Scientist: The target is a PepSY domain-containing protein from Nitratireductor: MLRKAFSTSHLALLAMALPAIAQSTDPAWLDQVAQEIAAAEQCEVGYFIKVREYELGGRRVYEARVQCVDGRQFDASRAEPDPTFSFAACEVRVC

The starting binder is an antibody Fv, numbered sequentially along each chain: VH: DVQLQESGPGLVKPSQSLSLTCSVTGYSITRPGYWNWIRQFPGNKLEWMGYITNVGLTVYNPSLKNRVSITRDTSKNQFFLKLNSVTAEDTARYYCTRLYIGFAYWGQGTLVTVSA VL: DIVMTQSQKFMSTSVGDRVSITCKASQNVDEGLAWYQQKPGQSPKLLIYSITERYTGVPDRFTGSGSGTDFTLTINNMKSEDLADYFCQQSDQTPLTFGAGTKLELK

In silico complex, binder last:
């Protein structure tokens, strides 16, 4: 008679409700920047001052300058095949 | 797809307050991006009025700071403009916009006329 | 406040022309410079961000250039659909500010 029916399956289903997508024409790699800089630097992204994407030597390069809501700014960079961004703090107007 | 839509009264009497709502669909106003009010006067001049950040902090244009307030309701995914003590010089088309990589998403704008 | 100056309010042009619209900032705005197109009865549309980067769907005949305080939007091979008002805008410092606009007109 053990109905584990309450299995916590509901919790898993709720977690999977996360696929609500941000439908926009913004470059999708900016979401990756926002997630990674929050973890690495505790920066909540507000907006981007620079967003640049180009090829160098056959590899895709991504560059951004991030404005955090707390006032800090960072340069973010990634070149494929690297899977993640590197962040360098910058002083206002020095980057 | 991110969409913004302004709503509110189109006619306001002098000395009263102007109140506008921006309804946002397709993107949470708590995710990255600053939420702005920008107005356009007759003659096409654009003036940034202020923003509320994705975490609820506000910055106002100093020329308006005693008259303007911007608030939000995250449960409705809306943000609001209140402009006090209006005069005929506040007659403009009012836009809500998102700042992220520039102002890529604008509402269609709502005309507000201040007239007796 | 950073003043954005577009010295020409009107520019007469013809289809097929190369048109350059200038914008000068009163202070260095670094890379926080954008250009917008606005047609009658429409909201502004983002054309260029970060001085040189075309927003999604913007034709490659639009190019941005400049640095620091002096910026140019160039339209190569002008088309009739490009007749509009053009605004520069800086996001380096609050208050965020726009140029007064440049209207392209047919000769």
């Amino acid at each position: 008679m053990l109905r584990k029916a309450f299995s916590t399956s509901h919790l898993a289903l709720l977690a999977m409700a996360l696929p609500a997508i941000a439908q926009s024409t913004d470059p999708a790699w900016l979401d990756q920047v926002a997630q990674e800089i929050a973890a690495a630097e505790q920066c909540e992204v507000g907006y981007f001052i620079k967003v640049r994407e180009y090829e160098l030597g056959g590899r895709r390069v991504y560059e951004a300058r991030v404005q955090c809501v707390d006032g800090r700014q960072f340069d973010a960079s990634r070149a494929e095949p690297d899977p993640t961004f590197s962040f360098a703090a910058c002083e206002v107007r020095v980057c | 797809d991110v969409q913004l839509q302004e709503s509110g009264p189109g006619l306001v009497k002098p000395s009263q307050s102007l109140s506008l709502t921006c309804s946002v669909t397709g993107y949470s106003i708590t995710r990255p991006g600053y939420w702005n009010w920008i107005r356009q006067f007759p003659g096409n001049k654009l003036e940034w009025m202020g923003y509320i950040t994705n975490v609820g902090l506000t910055v106002y244009n100093p020329s308006l700071k005693n008259r303007v307030s911007i608030t939000r309701d995250t449960s409705k995914n809306q943000f609001f403009l209140k402009l006090n003590s209006v005069t005929a010089e506040d007659t403009a088309r009012y836009y809500c916009t998102r700042l992220y990589i520039g102002f890529a998403y604008w509402g269609q704008g709502t005309l507000v006329t201040v007239s007796a | 406040d950073i003043v954005m100056t577009q010295s020409q309010k009107f520019m007469s042009t013809s289809v097929g022309d190369r048109v350059s619209i200038t914008c000068k900032a009163s202070q260095n705005v670094d890379e926080g410079l954008a250009w917008y197109q606005q047609k009658p009865g429409q909201s502004p549309k983002l054309l260029i961000y970060s001085i040189t980067e075309r927003y999604t769907g913007v034709p490659d005949r639009f190019t941005g250039s400049g640095s620091g305080t002096d910026f140019t939007l160039t339209i190569n091979n002008m088309k009739s659909e490009d007749l509009a008002d053009y605004f520069c805008q800086q996001s380096d410092q609050t208050p965020l500010t726009f140029g007064a606009g440049t209207k392209l007109e047919l000769k």

Where do they meet?

Colleague: The antibody lies along target E44 to R52, mostly a strand, and reaches target Q23 to D31, R65 and V69. The structures are modeled, so every effect on binding is a prediction rather than a measurement.

Scientist: Is heavy-chain N to S at position 54 likely to reinforce the interaction?

Colleague: No, it is predicted to undermine it. Asparagine hydrogen-bonds to target E44 and the backbone of V45. Serine keeps only the E44 bond, perhaps because it is too short to reach both.

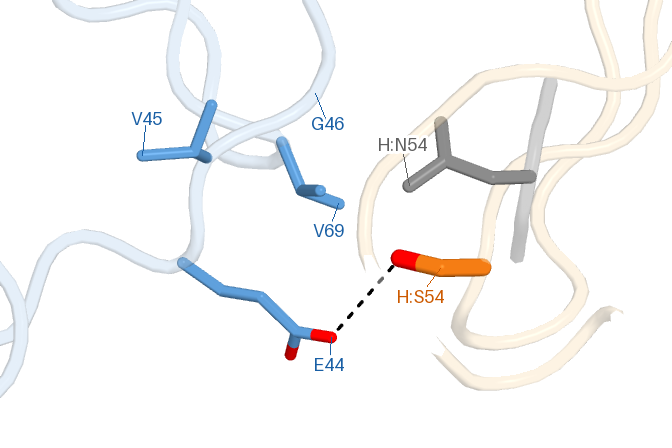
Heavy-chain N (gray) to S (orange) at position 54, with target E44, V45, G46 and V69 (blue). These views use one predicted model apiece and draw its polar contacts as dashes; the text follows the consensus of the predictions, so the two can differ.

Scientist: Is heavy-chain P to N at position 32 bad news for binding?

Colleague: Neither good nor bad, by prediction. Asparagine still rests against target V45 and adds a hydrogen bond to its backbone, but contacts with target V51 and T25 drop away elsewhere.

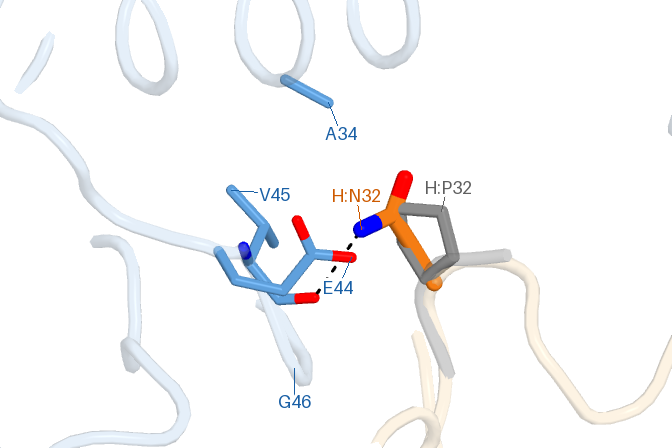
Heavy-chain P to N at position 32, with target A34, E44, V45 and G46.

Scientist: Do heavy-chain G to T at position 33 and I to V at position 101 together make a better or worse binder?

Colleague: A far worse predicted binder. Position 33 loses its backbone hydrogen bond with target G46, and the shorter valine only grazes target F48 and V51, where isoleucine packs. Either loss could be responsible.

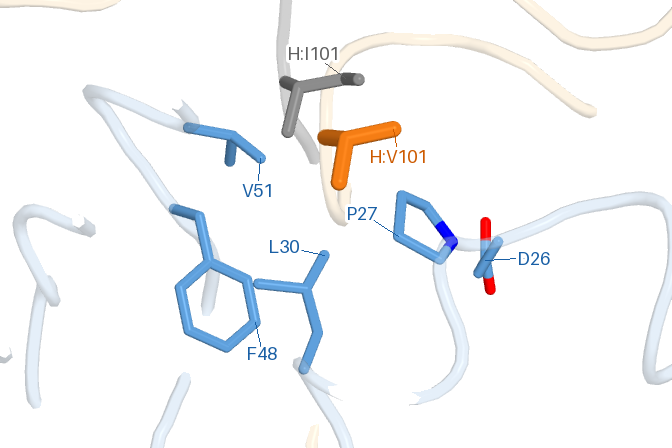
Heavy-chain I to V at position 101, with target L30, F48 and V51.

Scientist: Rank heavy-chain Y to M at position 27 against the parent sequence.

Colleague: They look equivalent in the models. Neither residue makes steady contact with the target.

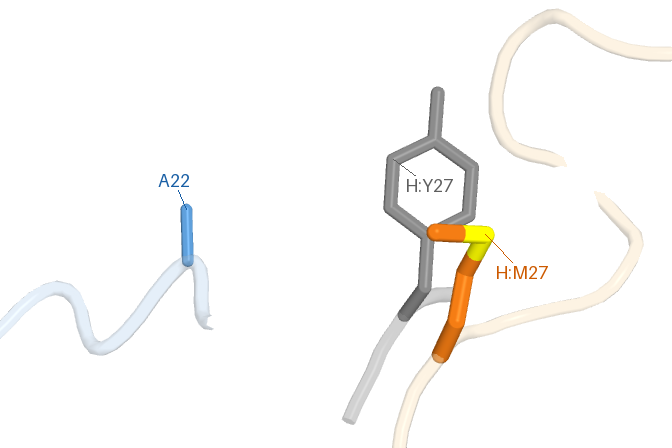
Heavy-chain Y to M at position 27, with target A22.

Scientist: Is heavy-chain P to Y at position 32 likely to strengthen the interaction?

Colleague: No, it is expected to stay much as it is. Tyrosine reaches beyond target V45 to L30, A34 and F48, and hydrogen-bonds to D31. Losses elsewhere may offset this, including the bond from heavy-chain N54 to target E44 and the packing of heavy-chain Y100 against target F48. The starting design remains the parent sequence.

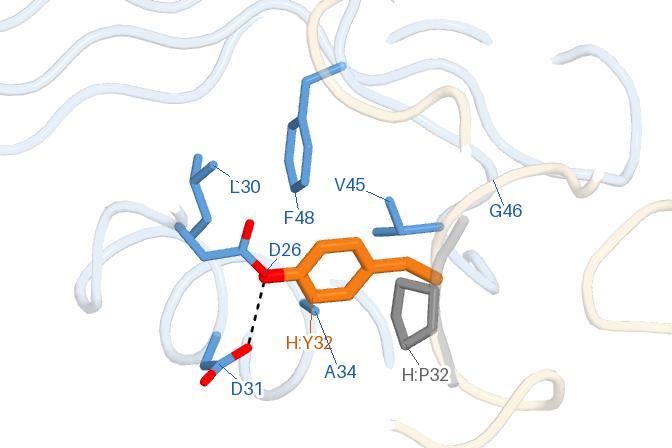
Heavy-chain P to Y at position 32, with target L30, D31, A34, V45 and F48.

Scientist: Is light-chain D to W at position 92 bad news?

Colleague: No, it is good news for predicted binding, and this candidate becomes the parent sequence. Aspartate's salt bridge with target R93 gives way to tryptophan lying against target I49 and Q73. Covering that patch with a broad ring may be worth more than the charge pair.

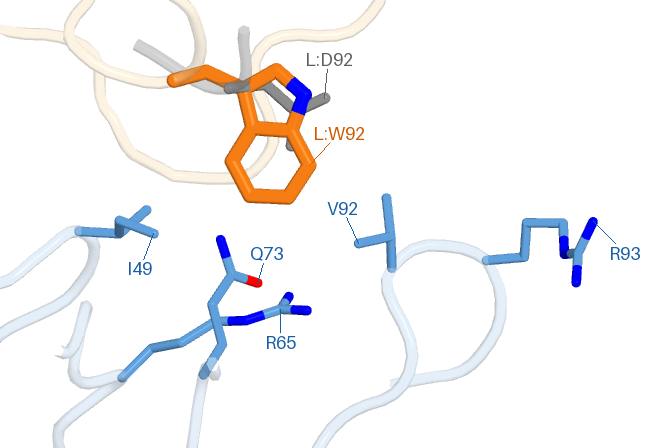
Light-chain D to W at position 92, with target I49, Q73 and R93.

Scientist: Does heavy-chain T to N at position 53 make a better or worse binder?

Colleague: A worse one, as modeled. Both residues merely brush target V69, so the cause may be indirect: heavy-chain Y34 loses its packing against V69, and light-chain W92 against target Q73.

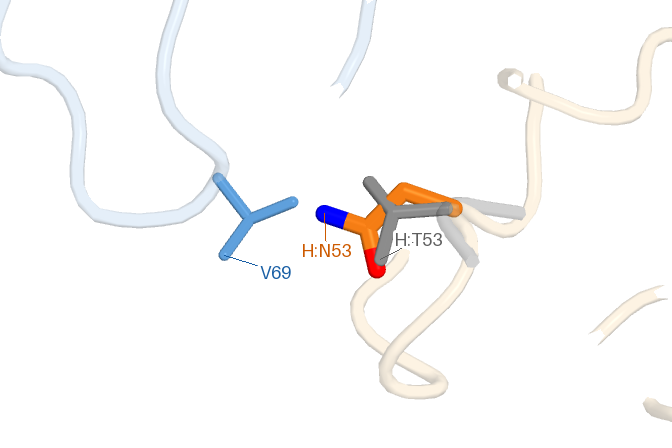
Heavy-chain T to N at position 53, with target V69.

Scientist: Which binds more strongly, the parent sequence or a candidate with light-chain E to D at position 53 and W to Y at position 92?

Colleague: The parent sequence is predicted to. Aspartate keeps the salt bridge with target R52 but lacks the longer glutamate's packing, while tyrosine loses tryptophan's hold on target I49 and Q73. Their effects cannot be separated.

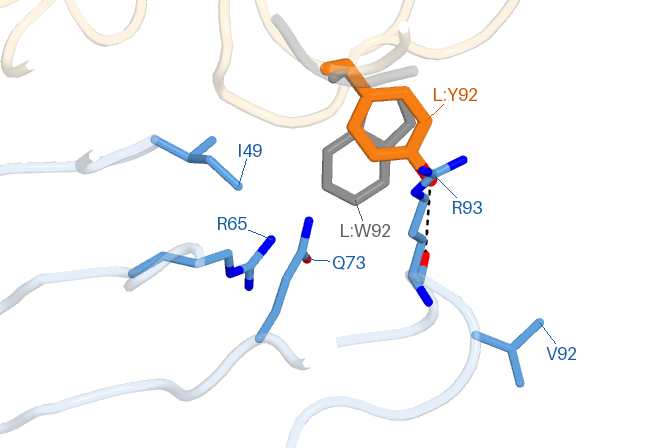
Light-chain W to Y at position 92, with target I49, Q73 and R93.

Scientist: Is heavy-chain Y to F at position 34 likely to reinforce binding?

Colleague: No, computed binding weakens. Both rings sit against target G46, Y47 and V69. The hydroxyl seems to matter, though the contacts do not show why.

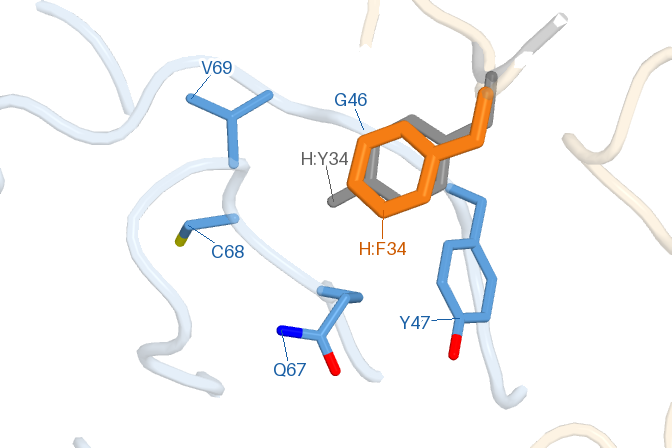
Heavy-chain Y to F at position 34, with target G46, Y47 and V69.

Scientist: Is it bad news to combine heavy-chain N to Y at position 54 with light-chain D to Y at position 30?

Colleague: Yes, very bad news in the predictions. Heavy-chain Y54 keeps the bond to target V45's backbone and packs against target E44, V45 and V69, but loses the E44 hydrogen bond. Light-chain Y30 gives up the salt bridge with target R65, and heavy-chain P32 comes off target V45. The added bulk apparently fails to compensate, but neither substitution can be blamed alone.

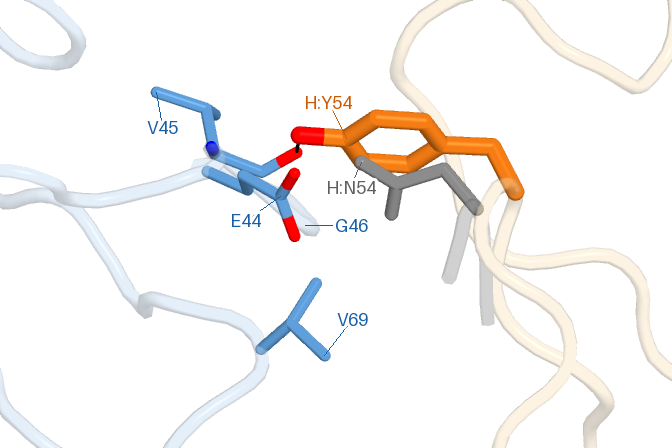
Heavy-chain N to Y at position 54, with target E44, V45 and V69.

Scientist: Is the binder better or worse with heavy-chain G to A at position 33 and light-chain D to K at position 30?

Colleague: Better, by prediction, and both join the parent sequence. Alanine preserves the backbone bond with target G46. Lysine replaces the salt bridge to target R65 with a hydrogen bond from its own backbone, and lies along target R65 and C95. Nearby, light-chain E31 gains a salt bridge with target K50. Either substitution could supply the benefit.

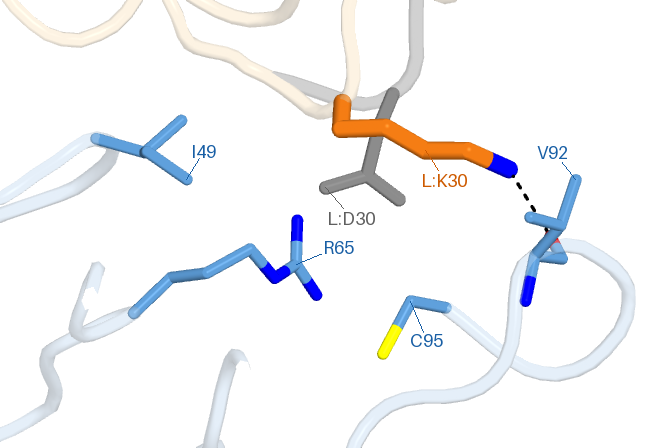
Light-chain D to K at position 30, with target R65 and C95.

Scientist: Rank heavy-chain A to D at position 104 against that parent sequence.

Colleague: Their modeled binding looks equivalent. Alanine has no steady target contact, and aspartate puts a negative charge near target D26. New packing of heavy-chain Y100 against target L30 may balance any repulsion.

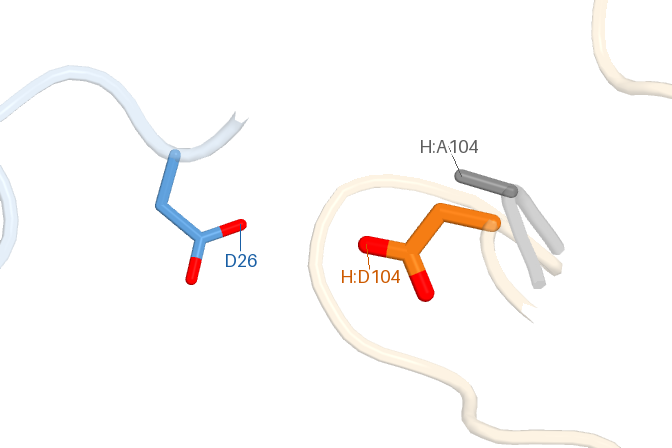
Heavy-chain A to D at position 104, with target D26.

Scientist: Is light-chain S to L at position 50 likely to reinforce the interaction?

Colleague: No, the prediction leaves it about the same. Both residues touch target K50, but leucine trades serine's hydrogen bond to target V51's backbone for nonpolar contact with target I49. Other contacts come and go.

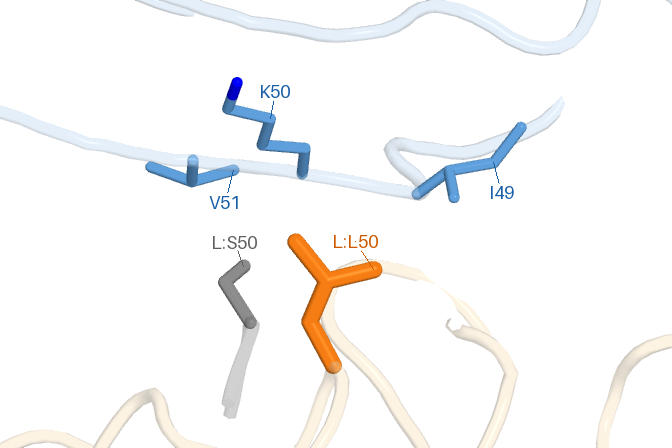
Light-chain S to L at position 50, with target I49, K50 and V51.

Scientist: Is heavy-chain N to T at position 54 bad news?

Colleague: Yes, predicted binding suffers. Threonine bonds to target E44 but loses asparagine's bond to the V45 backbone, as serine does. That bond probably helps, although the tyrosine candidate shows that keeping it is no guarantee.

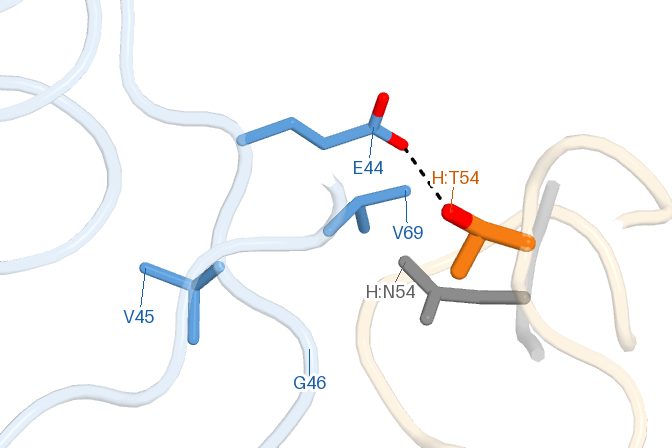
Heavy-chain N to T at position 54, with target E44 and V45.

Scientist: Does light-chain G to N at position 32 give a better or worse binder?

Colleague: A better predicted binder, which becomes the parent sequence. Glycine only skims target I49, and asparagine only skims Y47 and I49, so the gain may be indirect. Light-chain E31 adds a salt bridge with target R65, and heavy-chain V55 and Y100 settle against target E44 and L30 respectively, though some other contacts disappear.

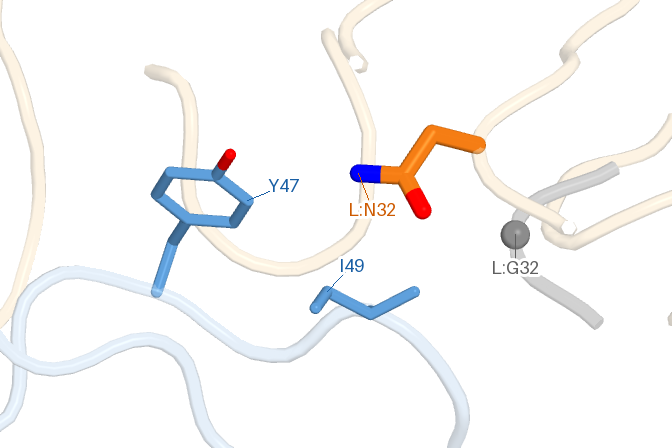
Light-chain G to N at position 32, with target Y47 and I49.

Scientist: Rank a candidate with heavy-chain P to Q at position 32 and Y to Q at position 105 against the parent sequence.

Colleague: The parent sequence is computed to bind more strongly. Heavy-chain Q32 stays against target V45 and adds a hydrogen bond to target D31. Position 105 goes from faint contact with target T25 and D26 to faint contact with T25 alone. These contacts leave the decline unexplained.

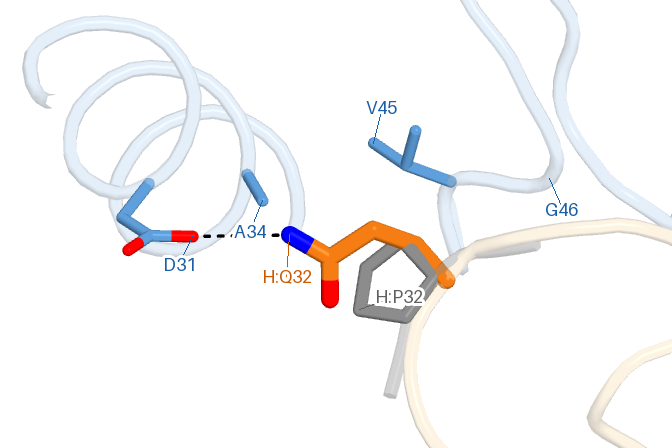
Heavy-chain P to Q at position 32, with target D31 and V45.

Scientist: Is heavy-chain L to M at position 99 likely to strengthen binding?

Colleague: No, it is expected to stay comparable, so leucine remains. Both side chains lean on target Y47, which seems to accept either nonpolar shape.

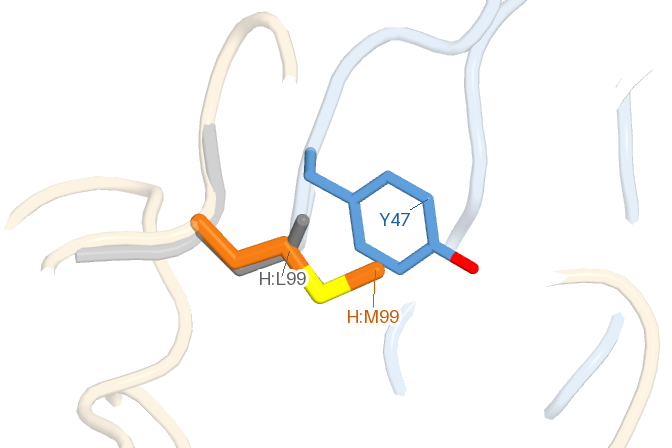
Heavy-chain L to M at position 99, with target Y47.

Scientist: Which design is best overall?

Colleague: The one carrying heavy-chain A33 and light-chain K30, N32 and W92. It is predicted to bind far better than the start, with a confidently modeled interface: VH: DVQLQESGPGLVKPSQSLSLTCSVTGYSITRPAYWNWIRQFPGNKLEWMGYITNVGLTVYNPSLKNRVSITRDTSKNQFFLKLNSVTAEDTARYYCTRLYIGFAYWGQGTLVTVSA VL: DIVMTQSQKFMSTSVGDRVSITCKASQNVKENLAWYQQKPGQSPKLLIYSITERYTGVPDRFTGSGSGTDFTLTINNMKSEDLADYFCQQSWQTPLTFGAGTKLELK

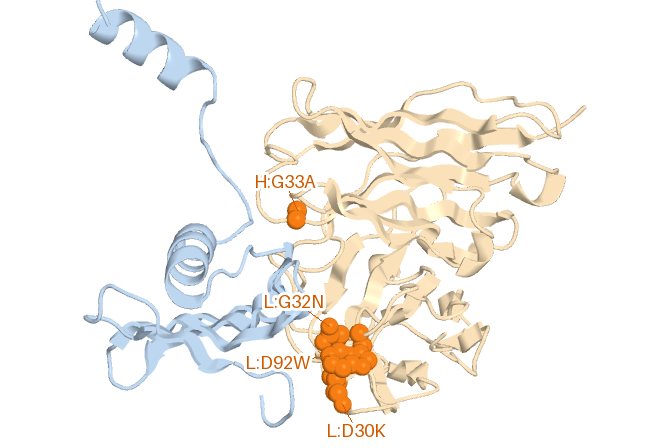
The final complex, with the target pale blue, the binder pale orange and side chains that differ from the start as orange spheres.

Scientist: What does this target want from a binder?

Colleague: The predictions favor backbone pairing with its strand, from heavy-chain 33 to target G46 and from heavy-chain Y100 to target F48. Around that, they favor aromatic and nonpolar side chains: heavy-chain Y34 and L99 against target Y47, and heavy-chain I101 against target L30 and V51. Heavy-chain N54 supplies an amide for target E44 and V45. Opposite charges pair heavy-chain R31 and R98 with target D31 and D26, and light-chain E31 with target K50 and R65.

They also favor light-chain W92 and N32, and light-chain K30 together with heavy-chain A33, although none of those light-chain residues holds a steady target contact in the final model.

They disfavor serine or threonine at heavy-chain 54, asparagine at heavy-chain 53 and phenylalanine at heavy-chain 34. The largest predicted losses come from pairs: heavy-chain T33 with V101, and heavy-chain Y54 with light-chain Y30. Extra contacts at heavy-chain 32 bring no predicted gain, so judge each substitution by what happens across the whole interface.